Reading a nanobody interface on a NifU family protein

At one edge of this site, where a helix gives way to a loop, the target presents an aspartate beside a patch of isoleucines. A binder must therefore satisfy a negative charge and a greasy surface almost side by side. The target is a bacterial NifU family protein, a family associated with iron-sulfur cluster assembly.

Target sequence: MSIEDEKLFDEVKKVIEREIRPIIEADGGRIMLRKVDSGVVYVSLSGACAGCPGAVMTLRGGVERILKMRIKEVKAVKLA

Starting nanobody sequence: EVQLVESGGGLVQAGGSLRLSCVASGITLSTSSIAWYRQPPGNERDWVATIYRGGSDEADSVKGRFTVSRDNAKNTLYLQMNSLEPEDTATYYCWDFRRNIWGQGTLVTVSS

Modelled complex:
Amino acid sequence: MSIEDEKLFDEVKKVIEREIRPIIEADGGRIMLRKVDSGVVYVSLSGACAGCPGAVMTLRGGVERILKMRIKEVKAVKLA
Amino acid sequence: EVQLVESGGGLVQAGGSLRLSCVASGITLSTSSIAWYRQPPGNERDWVATIYRGGSDEADSVKGRFTVSRDNAKNTLYLQMNSLEPEDTATYYCWDFRRNIWGQGTLVTVSS
């Protein structure tokens, strides 16, 4: 992980903790930041609606929108 | 159809107060996570505050000055802004996380 990736990881972590985790956990879900690689953010998401098809992808979409809006260097969010 | 409509923006002197409203239709606010964001002129949108089931949270730059609340009977989210500063000048938006729906925005201008 490059120095640029380490700095981006820290920025992403702050946004996740302040703006994203409370939303996800209020619905009973869980998010963990795994790594950042060349502007791509990898997260684990588990279900706010266990057994609902597509629920994790909806959460990923929301996470991606917040991160890209808040941090220009974020290119995409993928599930790990 | 889901809509979010902001109102209450305007011109206010530094140190003043405003209350913004976000009226929702097509969703139930009591079970939704809705955030306030703002976009200062020529800048990117910044997070201001979020209300969610079981609580709320505010950005450090506005904590103690801004308070988010809701009125479930009116399906309306509020942002009470006190001790306004010129750097609070921005267009304020409410945003539904799950549905990716933004309001049109309401402009707040804080003069020194």
């Amino acid at each position: 992980m490059s120095i640029e990736d380490e700095k981006l990881f820290d920025e992403v972590k702050k946004v996740i903790e302040r703006e994203i985790r409370p939303i996800i956990e209020a619905d009973g879900g869980r998010i963990m930041l795994r790594k950042v690689d060349s502007g791509v953010v990898y997260v684990s998401l588990s279900g706010a609606c266990a057994g609902c098809p597509g629920a994790v992808m909806t959460l990923r979409g929301g996470v991606e929108r917040i991160l890209k809006m808040r941090i220009k260097e974020v290119k995409a969010v993928k599930l790990a | 159809e889901v809509q979010l409509v902001e109102s209450g923006g305007g011109l206010v002197q530094a140190g003043g107060s405003l209350r913004l409203s976000c009226v929702a239709s097509g969703i139930t606010l009591s079970t939704s996570s809705i955030a306030w964001y703002r976009q200062p002129p020529g800048n990117e949108r910044d997070w201001v505050a979020t209300i969610y089931r079981g609580g709320s949270d505010e950005a450090d730059s506005v904590k103690g000055r801004f308070t988010v609340s809701r009125d479930n009977a009116k399906n309306t989210l509020y942002l009470q802004m006190n001790s306004l500063e010129p750097e609070d000048t921005a267009t304020y938006y409410c945003w539904d996380f799950r549905r990716n729906i933004w309001g049109q925005g309401t402009l707040v201008t804080v003069s020194s």

The aspartate is D27, and the greasy patch centers on I23 and I66. In the starting model, the binder's R98 formed a salt bridge with D27, while its F97 packed against I23, G62 and I66. Nearby, the binder's N100 hydrogen-bonded to the target's R65. Binder residues are numbered in simple sequence order, not by an antibody scheme. All structures and outcomes here were computed from models and interface scores, not measured. Each mutant is compared with its parent, the best design up to that point.

1. Mutant 1 combined S33T/E58R/F97Y, in CDR1, CDR2 and CDR3. It was predicted to weaken binding, and the starting design remained the parent. Before the change, S33 packed on the target's I23, E58 made a backbone hydrogen bond to R18, and F97 covered I23, G62 and I66. The model could not place the new side chains reliably. One likely problem is that E58R brought a positive charge close to the target's own R18, though the three mutations were not separated.

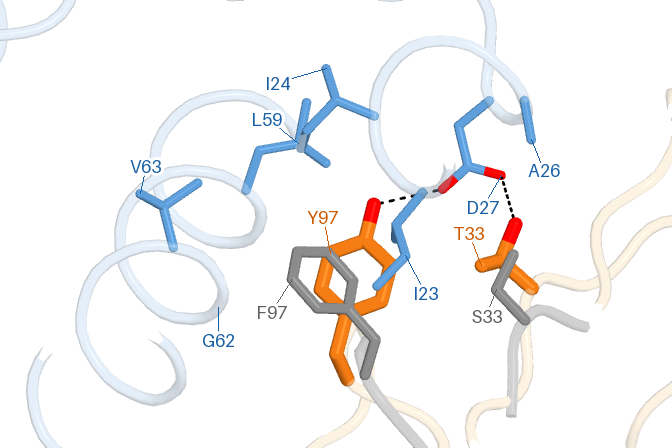
Close-up of S33T and F97Y near the target's I23, D27, L59 and G62, with the old side chain in gray, the new one in orange and the target in blue. Throughout, dashed lines are the polar contacts of just the one model drawn; only those that persist from model to model count as bonds in the text.

2. Mutant 2 carried S33V alone, in CDR1. It was expected to be a weaker binder than the parent, which was kept. S33 had packed on the target's I23, and no dependable position emerged for the valine. Valine is greasier than serine and might have been expected to suit an isoleucine, so the contacts do not explain this result.

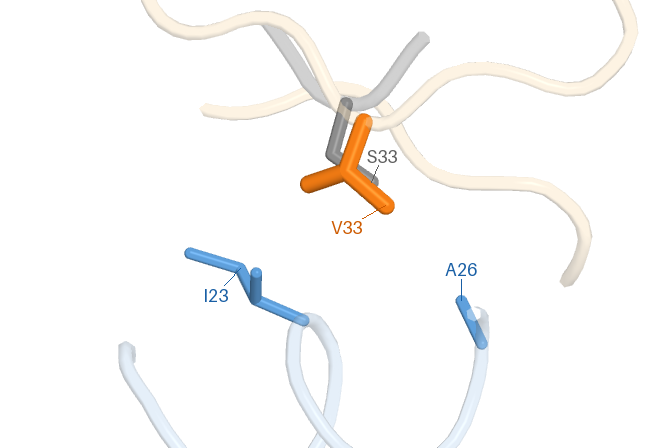
Close-up of S33V beside the target's I23 and A26.

3. Mutant 3 paired S33T/R53Y, in CDR1 and CDR2. The pair was disfavored by the calculation, and the parent stayed in place. R53 had packed on the target's A26 and hydrogen-bonded to its backbone; S33 had touched I23. Neither replacement could be positioned with confidence. Tyrosine lacks arginine's positive charge, which may matter this close to D27, but S33T could equally have contributed.

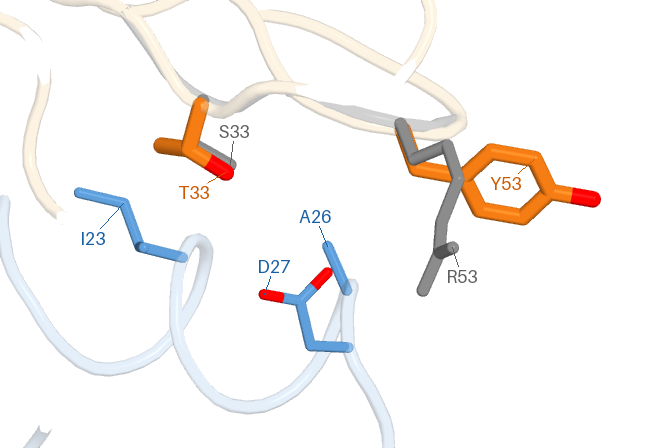
Close-up of S33T and R53Y laid onto the parent's pose, near the target's I23, A26 and D27.

4. Mutant 4 combined T50N/R53M/R98N, two changes in CDR2 and one in CDR3. It was predicted to be damaging, so the parent was unchanged. T50 had packed on the target's I23, R53 had contacted A26, and R98 had paired with D27. The modelled positions of all three new residues were uncertain. Asparagine is neutral and could not replace the salt bridge to D27, a plausible part of the loss.

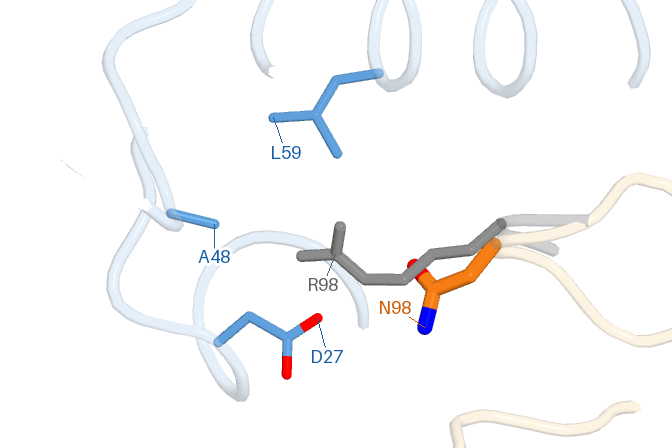
Close-up of R98N laid onto the parent's pose, near the target's D27, A48 and L59.

5. Mutant 5 carried N100L alone, in CDR3. It was favored by the calculation and became the new parent. N100 had hydrogen-bonded to and packed on the target's R65; L100 gave that up and packed on G61 instead. Elsewhere, the binder's Y37 gained contact with I66, and F97 gained I20 and V63. The added greasy contact may have outweighed the lost polar one.

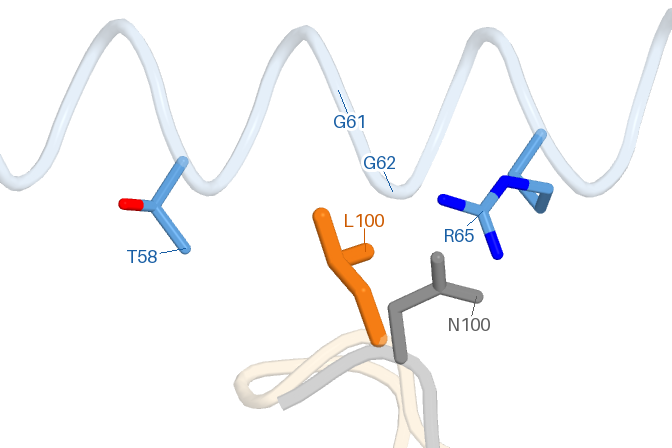
Close-up of N100L near the target's T58, G61, G62 and R65.

6. Mutant 6 combined T50V/Y52A/L100N, the last restoring the starting residue in CDR3. It was predicted to strengthen binding and became the parent. V50 packed on the target's I23 and A26, where T50 had reached only I23. A52 kept contact with A26 but lost P22, and N100 regained its hydrogen bond to R65. The whole pose shifted: S33 now hydrogen-bonded to D27 instead of packing on I23, while R45 lost its contact with M69. Valine's greasy surface plausibly suited I23, but the benefit belongs to the set.

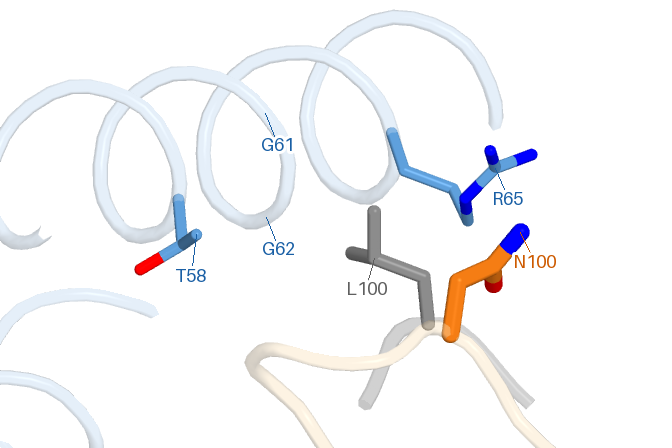
Close-up of L100N near the target's T58, G61, G62 and R65.

7. Mutant 7 carried S33D alone, in CDR1. It was expected to be a far weaker binder, and the parent was retained. In the shifted pose, S33 hydrogen-bonded to and packed on the target's D27. The aspartate had no trustworthy modelled position. Placing a second negative charge beside D27 would probably cause repulsion.

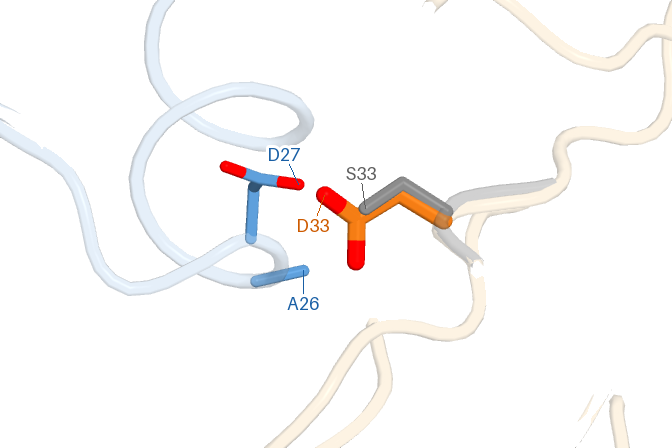
Close-up of S33D laid onto the parent's pose, near the target's A26 and D27.

8. Mutant 8 combined G55R/F97Y/R98F, one change in CDR2 and two in CDR3. It was predicted to be strongly damaging, and the parent held. G55 had shared a backbone hydrogen bond with the target's A26, and F97 had covered I23, I24, L59, G62 and I66. R98 had paired with D27, hydrogen-bonded to T58 and the backbone of A55, and packed on T58 and L59. With no reliable placement for the new residues, the contacts cannot show which mutation was at fault.

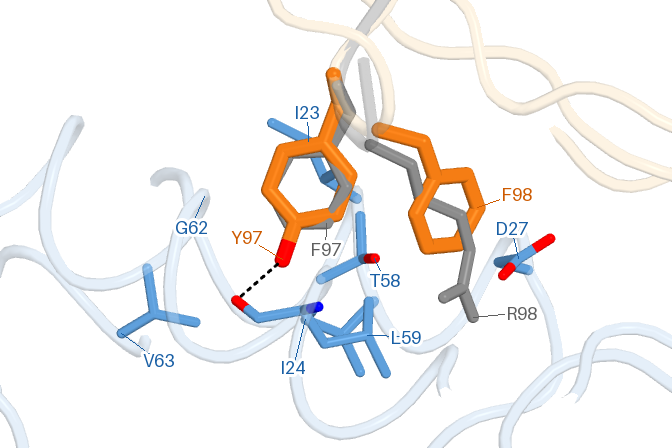
Close-up of F97Y and R98F near the target's I23, D27, T58, L59 and G62.

9. Mutant 9 combined V50W/G55I/F97Y, two changes in CDR2 and one in CDR3. The calculation strongly disfavored it, leaving the parent as before. V50 had fitted against the target's I23 and A26, G55 had bonded to A26 through its backbone, and F97 had packed on the isoleucine patch. The new arrangement was unresolved. Tryptophan is much larger than valine and may have crowded this contact, although the other changes could also have hurt.

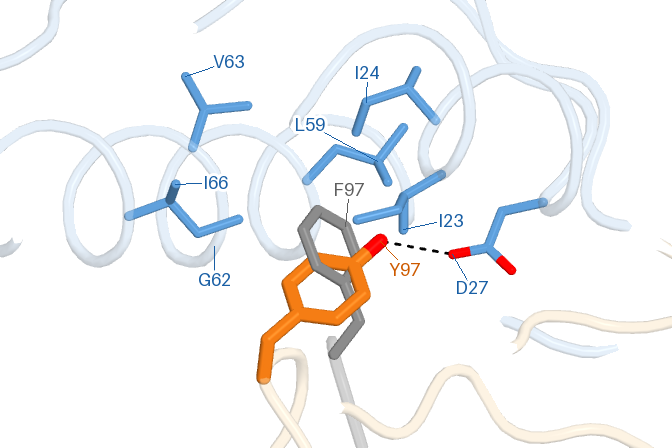
Close-up of F97Y near the target's I23, I24, L59, G62 and I66.

10. Mutant 10 paired F97Y/R98F, neighbors but one residue apart in number, both in CDR3. It was predicted to weaken binding greatly, and the parent was not replaced. F97 had packed on the target's I23, I24, L59, G62 and I66, while R98 had held D27, T58 and the A55 backbone. Neither new ring was placed convincingly. Losing arginine's charge may have cost the pairing with D27, but the two mutations were not tested apart.

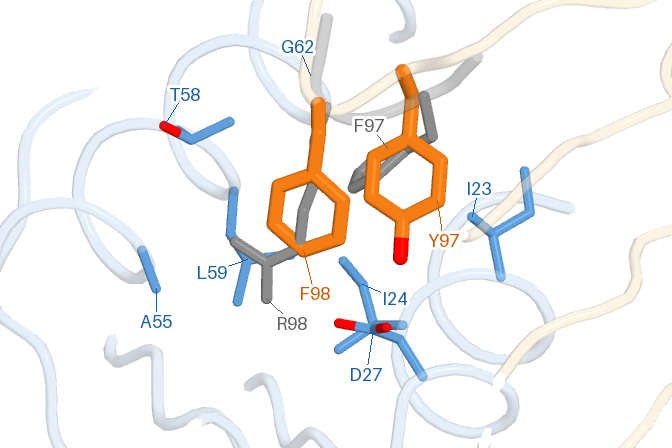
Close-up of F97Y and R98F near the target's I23, D27, A55, T58 and L59.

11. Mutant 11 paired R53S/R98K, in CDR2 and CDR3. It was expected to be a weaker binder, so the parent remained. K98 preserved the salt bridge with the target's D27 and the packing on T58, but lost the hydrogen bonds to T58 and the A55 backbone and the contact with L59. At position 53, both residues made only marginal contact, with A26 and, for serine, D27 too. A52 gained D27 as S33 lost its packing there. Lysine kept the charge but not arginine's wider set of contacts, a likely weakness.

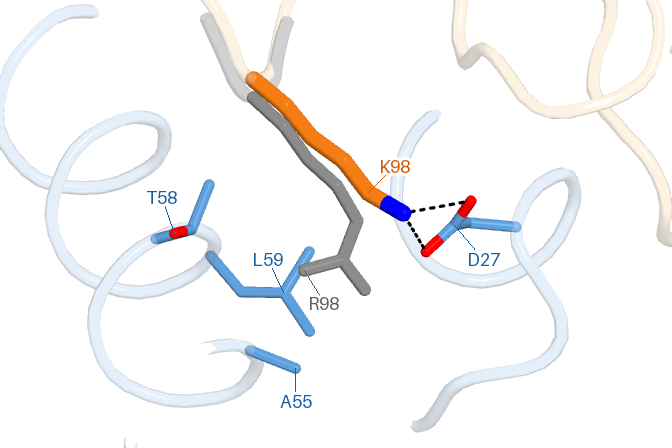
Close-up of R98K near the target's D27, A55, T58 and L59.

12. Mutant 12 paired G55D/R98S, in CDR2 and CDR3. It was predicted to be severely damaging, and the parent was carried on. G55 had bonded backbone to backbone with the target's A26; R98 had engaged D27, A55, T58 and L59. The calculation gave no firm position for either substitute. Serine offers neither arginine's charge nor its size, which may explain part of the loss.

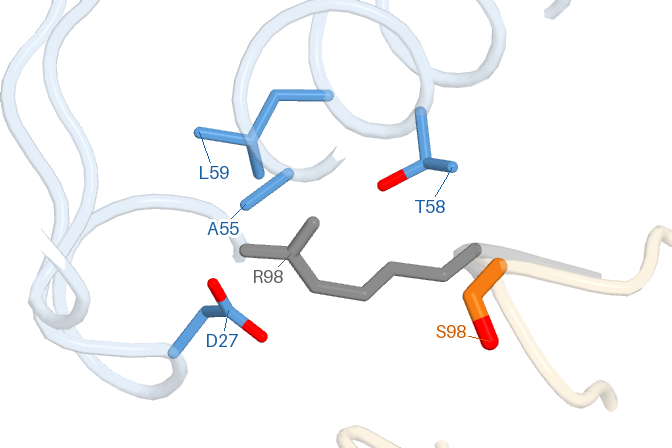
Close-up of R98S laid onto the parent's pose, near the target's D27, A55, T58 and L59.

13. Mutant 13 paired V50N/D57L, both in CDR2. It was expected to bind far more weakly, and the parent stood. V50 had packed on the target's I23 and A26, and D57 on P22. The replacements could not be located dependably. Polar asparagine is a poor match for the greasy I23, a reasonable suspicion that the pairing with D57L leaves unproven.

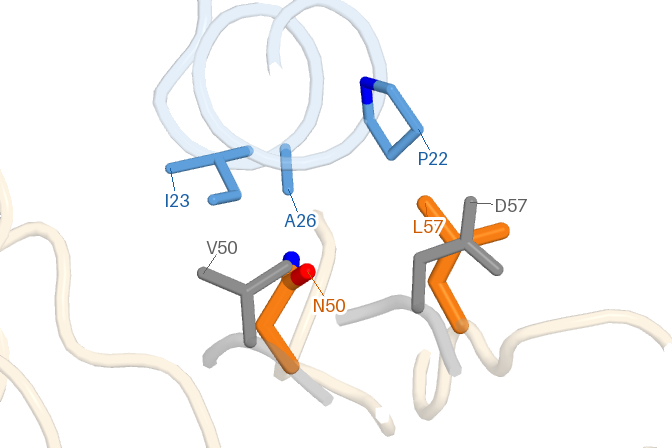
Close-up of V50N and D57L near the target's P22, I23 and A26.

14. Mutant 14 paired G55V/N100Q, in CDR2 and CDR3. The calculation disfavored it by a large margin, and the parent was kept. G55 had made its backbone hydrogen bond to the target's A26, while N100 had bonded to and packed on R65. How the new residues would sit remained unclear. Glutamine has the same polar group as asparagine on a longer chain, so the contacts offer no clear reason.

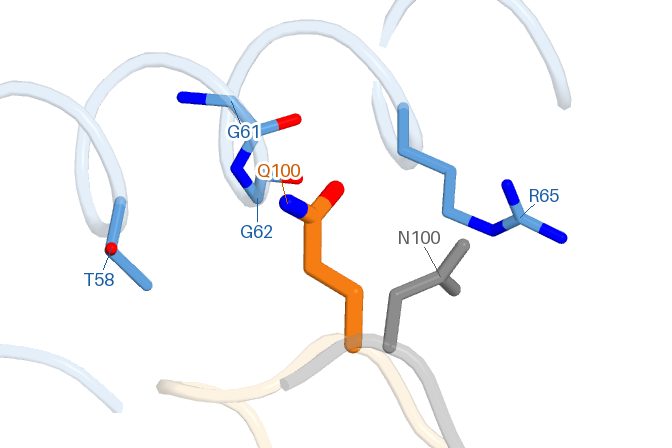
Close-up of N100Q near the target's T58, G61, G62 and R65.

15. Mutant 15 combined S33T/V50T/A52Y, restoring the starting residues at 50 and 52. It was predicted to weaken binding sharply, and the parent survived. S33 had contacted the target's D27, V50 had packed on I23 and A26, and A52 on A26. No convincing pose was found for the trio. Threonine is more polar than valine and may suit I23 less well, but S33T and the bulkier tyrosine are also candidates.

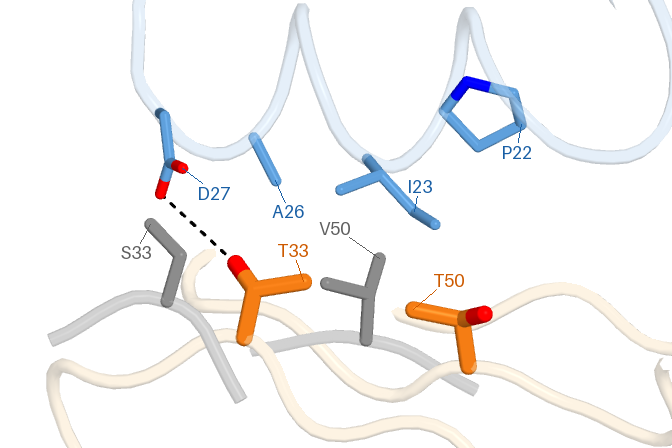
Close-up of S33T and V50T near the target's P22, I23, A26 and D27.

16. Mutant 16 paired G54V/R98F, in CDR2 and CDR3. It was predicted to be advantageous and became the parent. V54 kept the backbone hydrogen bond to the target's A26 and added packing on A26, D27 and G28. F98 lost arginine's salt bridge and hydrogen bonds but still packed on D27, T58 and L59. A52 gained D27, and R53 gained a backbone bond to A26 and contact with C49, whereas S33 lost D27. Extra greasy contact may have repaid the lost polar links; the pair shares the credit.

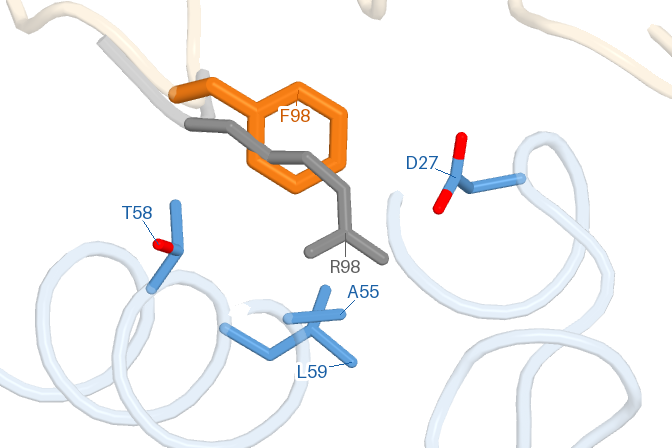
Close-up of R98F near the target's D27, A55, T58 and L59.

17. Mutant 17 combined G55R/D57E/F97Y, two changes in CDR2 and one in CDR3. It was expected to be a stronger binder and became the parent. R55 kept the backbone bond to the target's A26 and added a salt bridge with E25. E57 still packed on P22. Y97 retained all of F97's packing and added hydrogen bonds to the backbones of L59 and V63. Y37 gained M69, while R53 lost C49. Opposite charges at R55 and E25 offer a sensible partial explanation, but the mutations were not isolated.

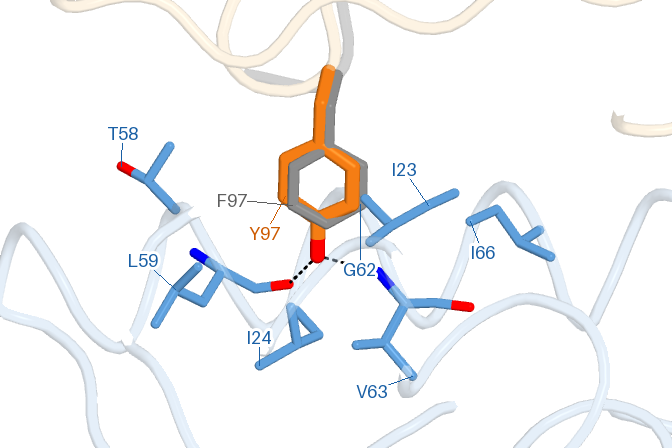
Close-up of F97Y near the target's I23, L59, G62, V63 and I66.

18. Mutant 18 combined R55W/W95F/Y97W, one change in CDR2 and two in CDR3. It was predicted to be drastically damaging, and the parent was retained. R55 had paired with the target's E25, W95 had packed on I66, and Y97 had combined greasy packing with backbone hydrogen bonds. The new rings had no credible modelled placement. Tryptophan at 55 could not keep the salt bridge with E25, one probable cost among three changes.

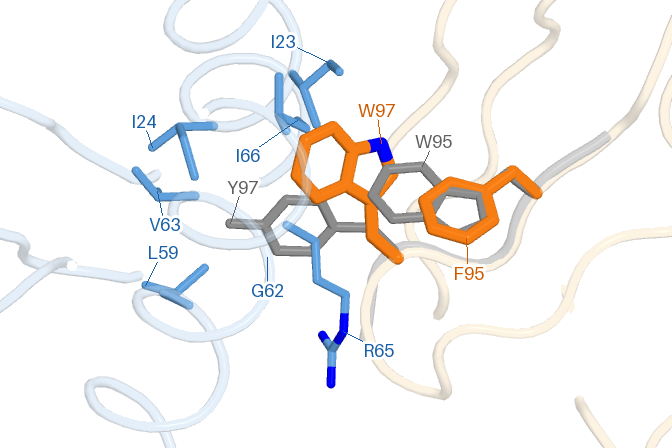
Close-up of W95F and Y97W laid onto the parent's pose, near the target's I23, L59, G62, V63 and I66.

Mutant 17 was therefore the overall best, predicted to bind far more strongly than the starting design.

Final nanobody sequence: EVQLVESGGGLVQAGGSLRLSCVASGITLSTSSIAWYRQPPGNERDWVAVIARVRSEEADSVKGRFTVSRDNAKNTLYLQMNSLEPEDTATYYCWDYFRNIWGQGTLVTVSS

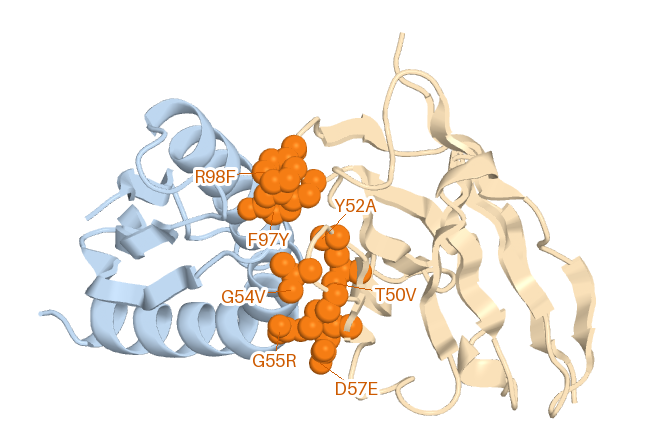
The whole final complex, with the target in pale blue, the binder in pale orange and the side chains that differ from the start as orange spheres.

What this target wants from a binder

The predictions favor an aromatic residue at binder position 97, over the target's I23, I24, L59, G62 and I66. Phenylalanine served there, and tyrosine appeared in the best design, yet tyrosine also appeared in losing combinations, so its neighbors matter. W95 covers I66 and is best left alone on present evidence. Position 50 favors a small, greasy valine against I23 and A26; asparagine, tryptophan and a return to threonine all appeared in weaker combinations.

Around D27, negative charge is the clearest thing to avoid, as S33D showed on its own. S33V also lost alone, so serine is the safer choice at 33. R53 is worth keeping: in the final model it forms a salt bridge with D27, and every mutant that replaced it ranked lower. At 98, arginine can pair with D27, but phenylalanine was favored alongside V54 and not in the two earlier sets without it. At 55, arginine can pair with E25, though it too succeeded only after V54 and F98 were present. Near R65, N100 offers a polar partner; leucine helped in the starting pose, so that preference depends on context. Overall, the predictions favor greasy contact at the center, matched charges at the rim, and testing combined mutations separately before crediting any one.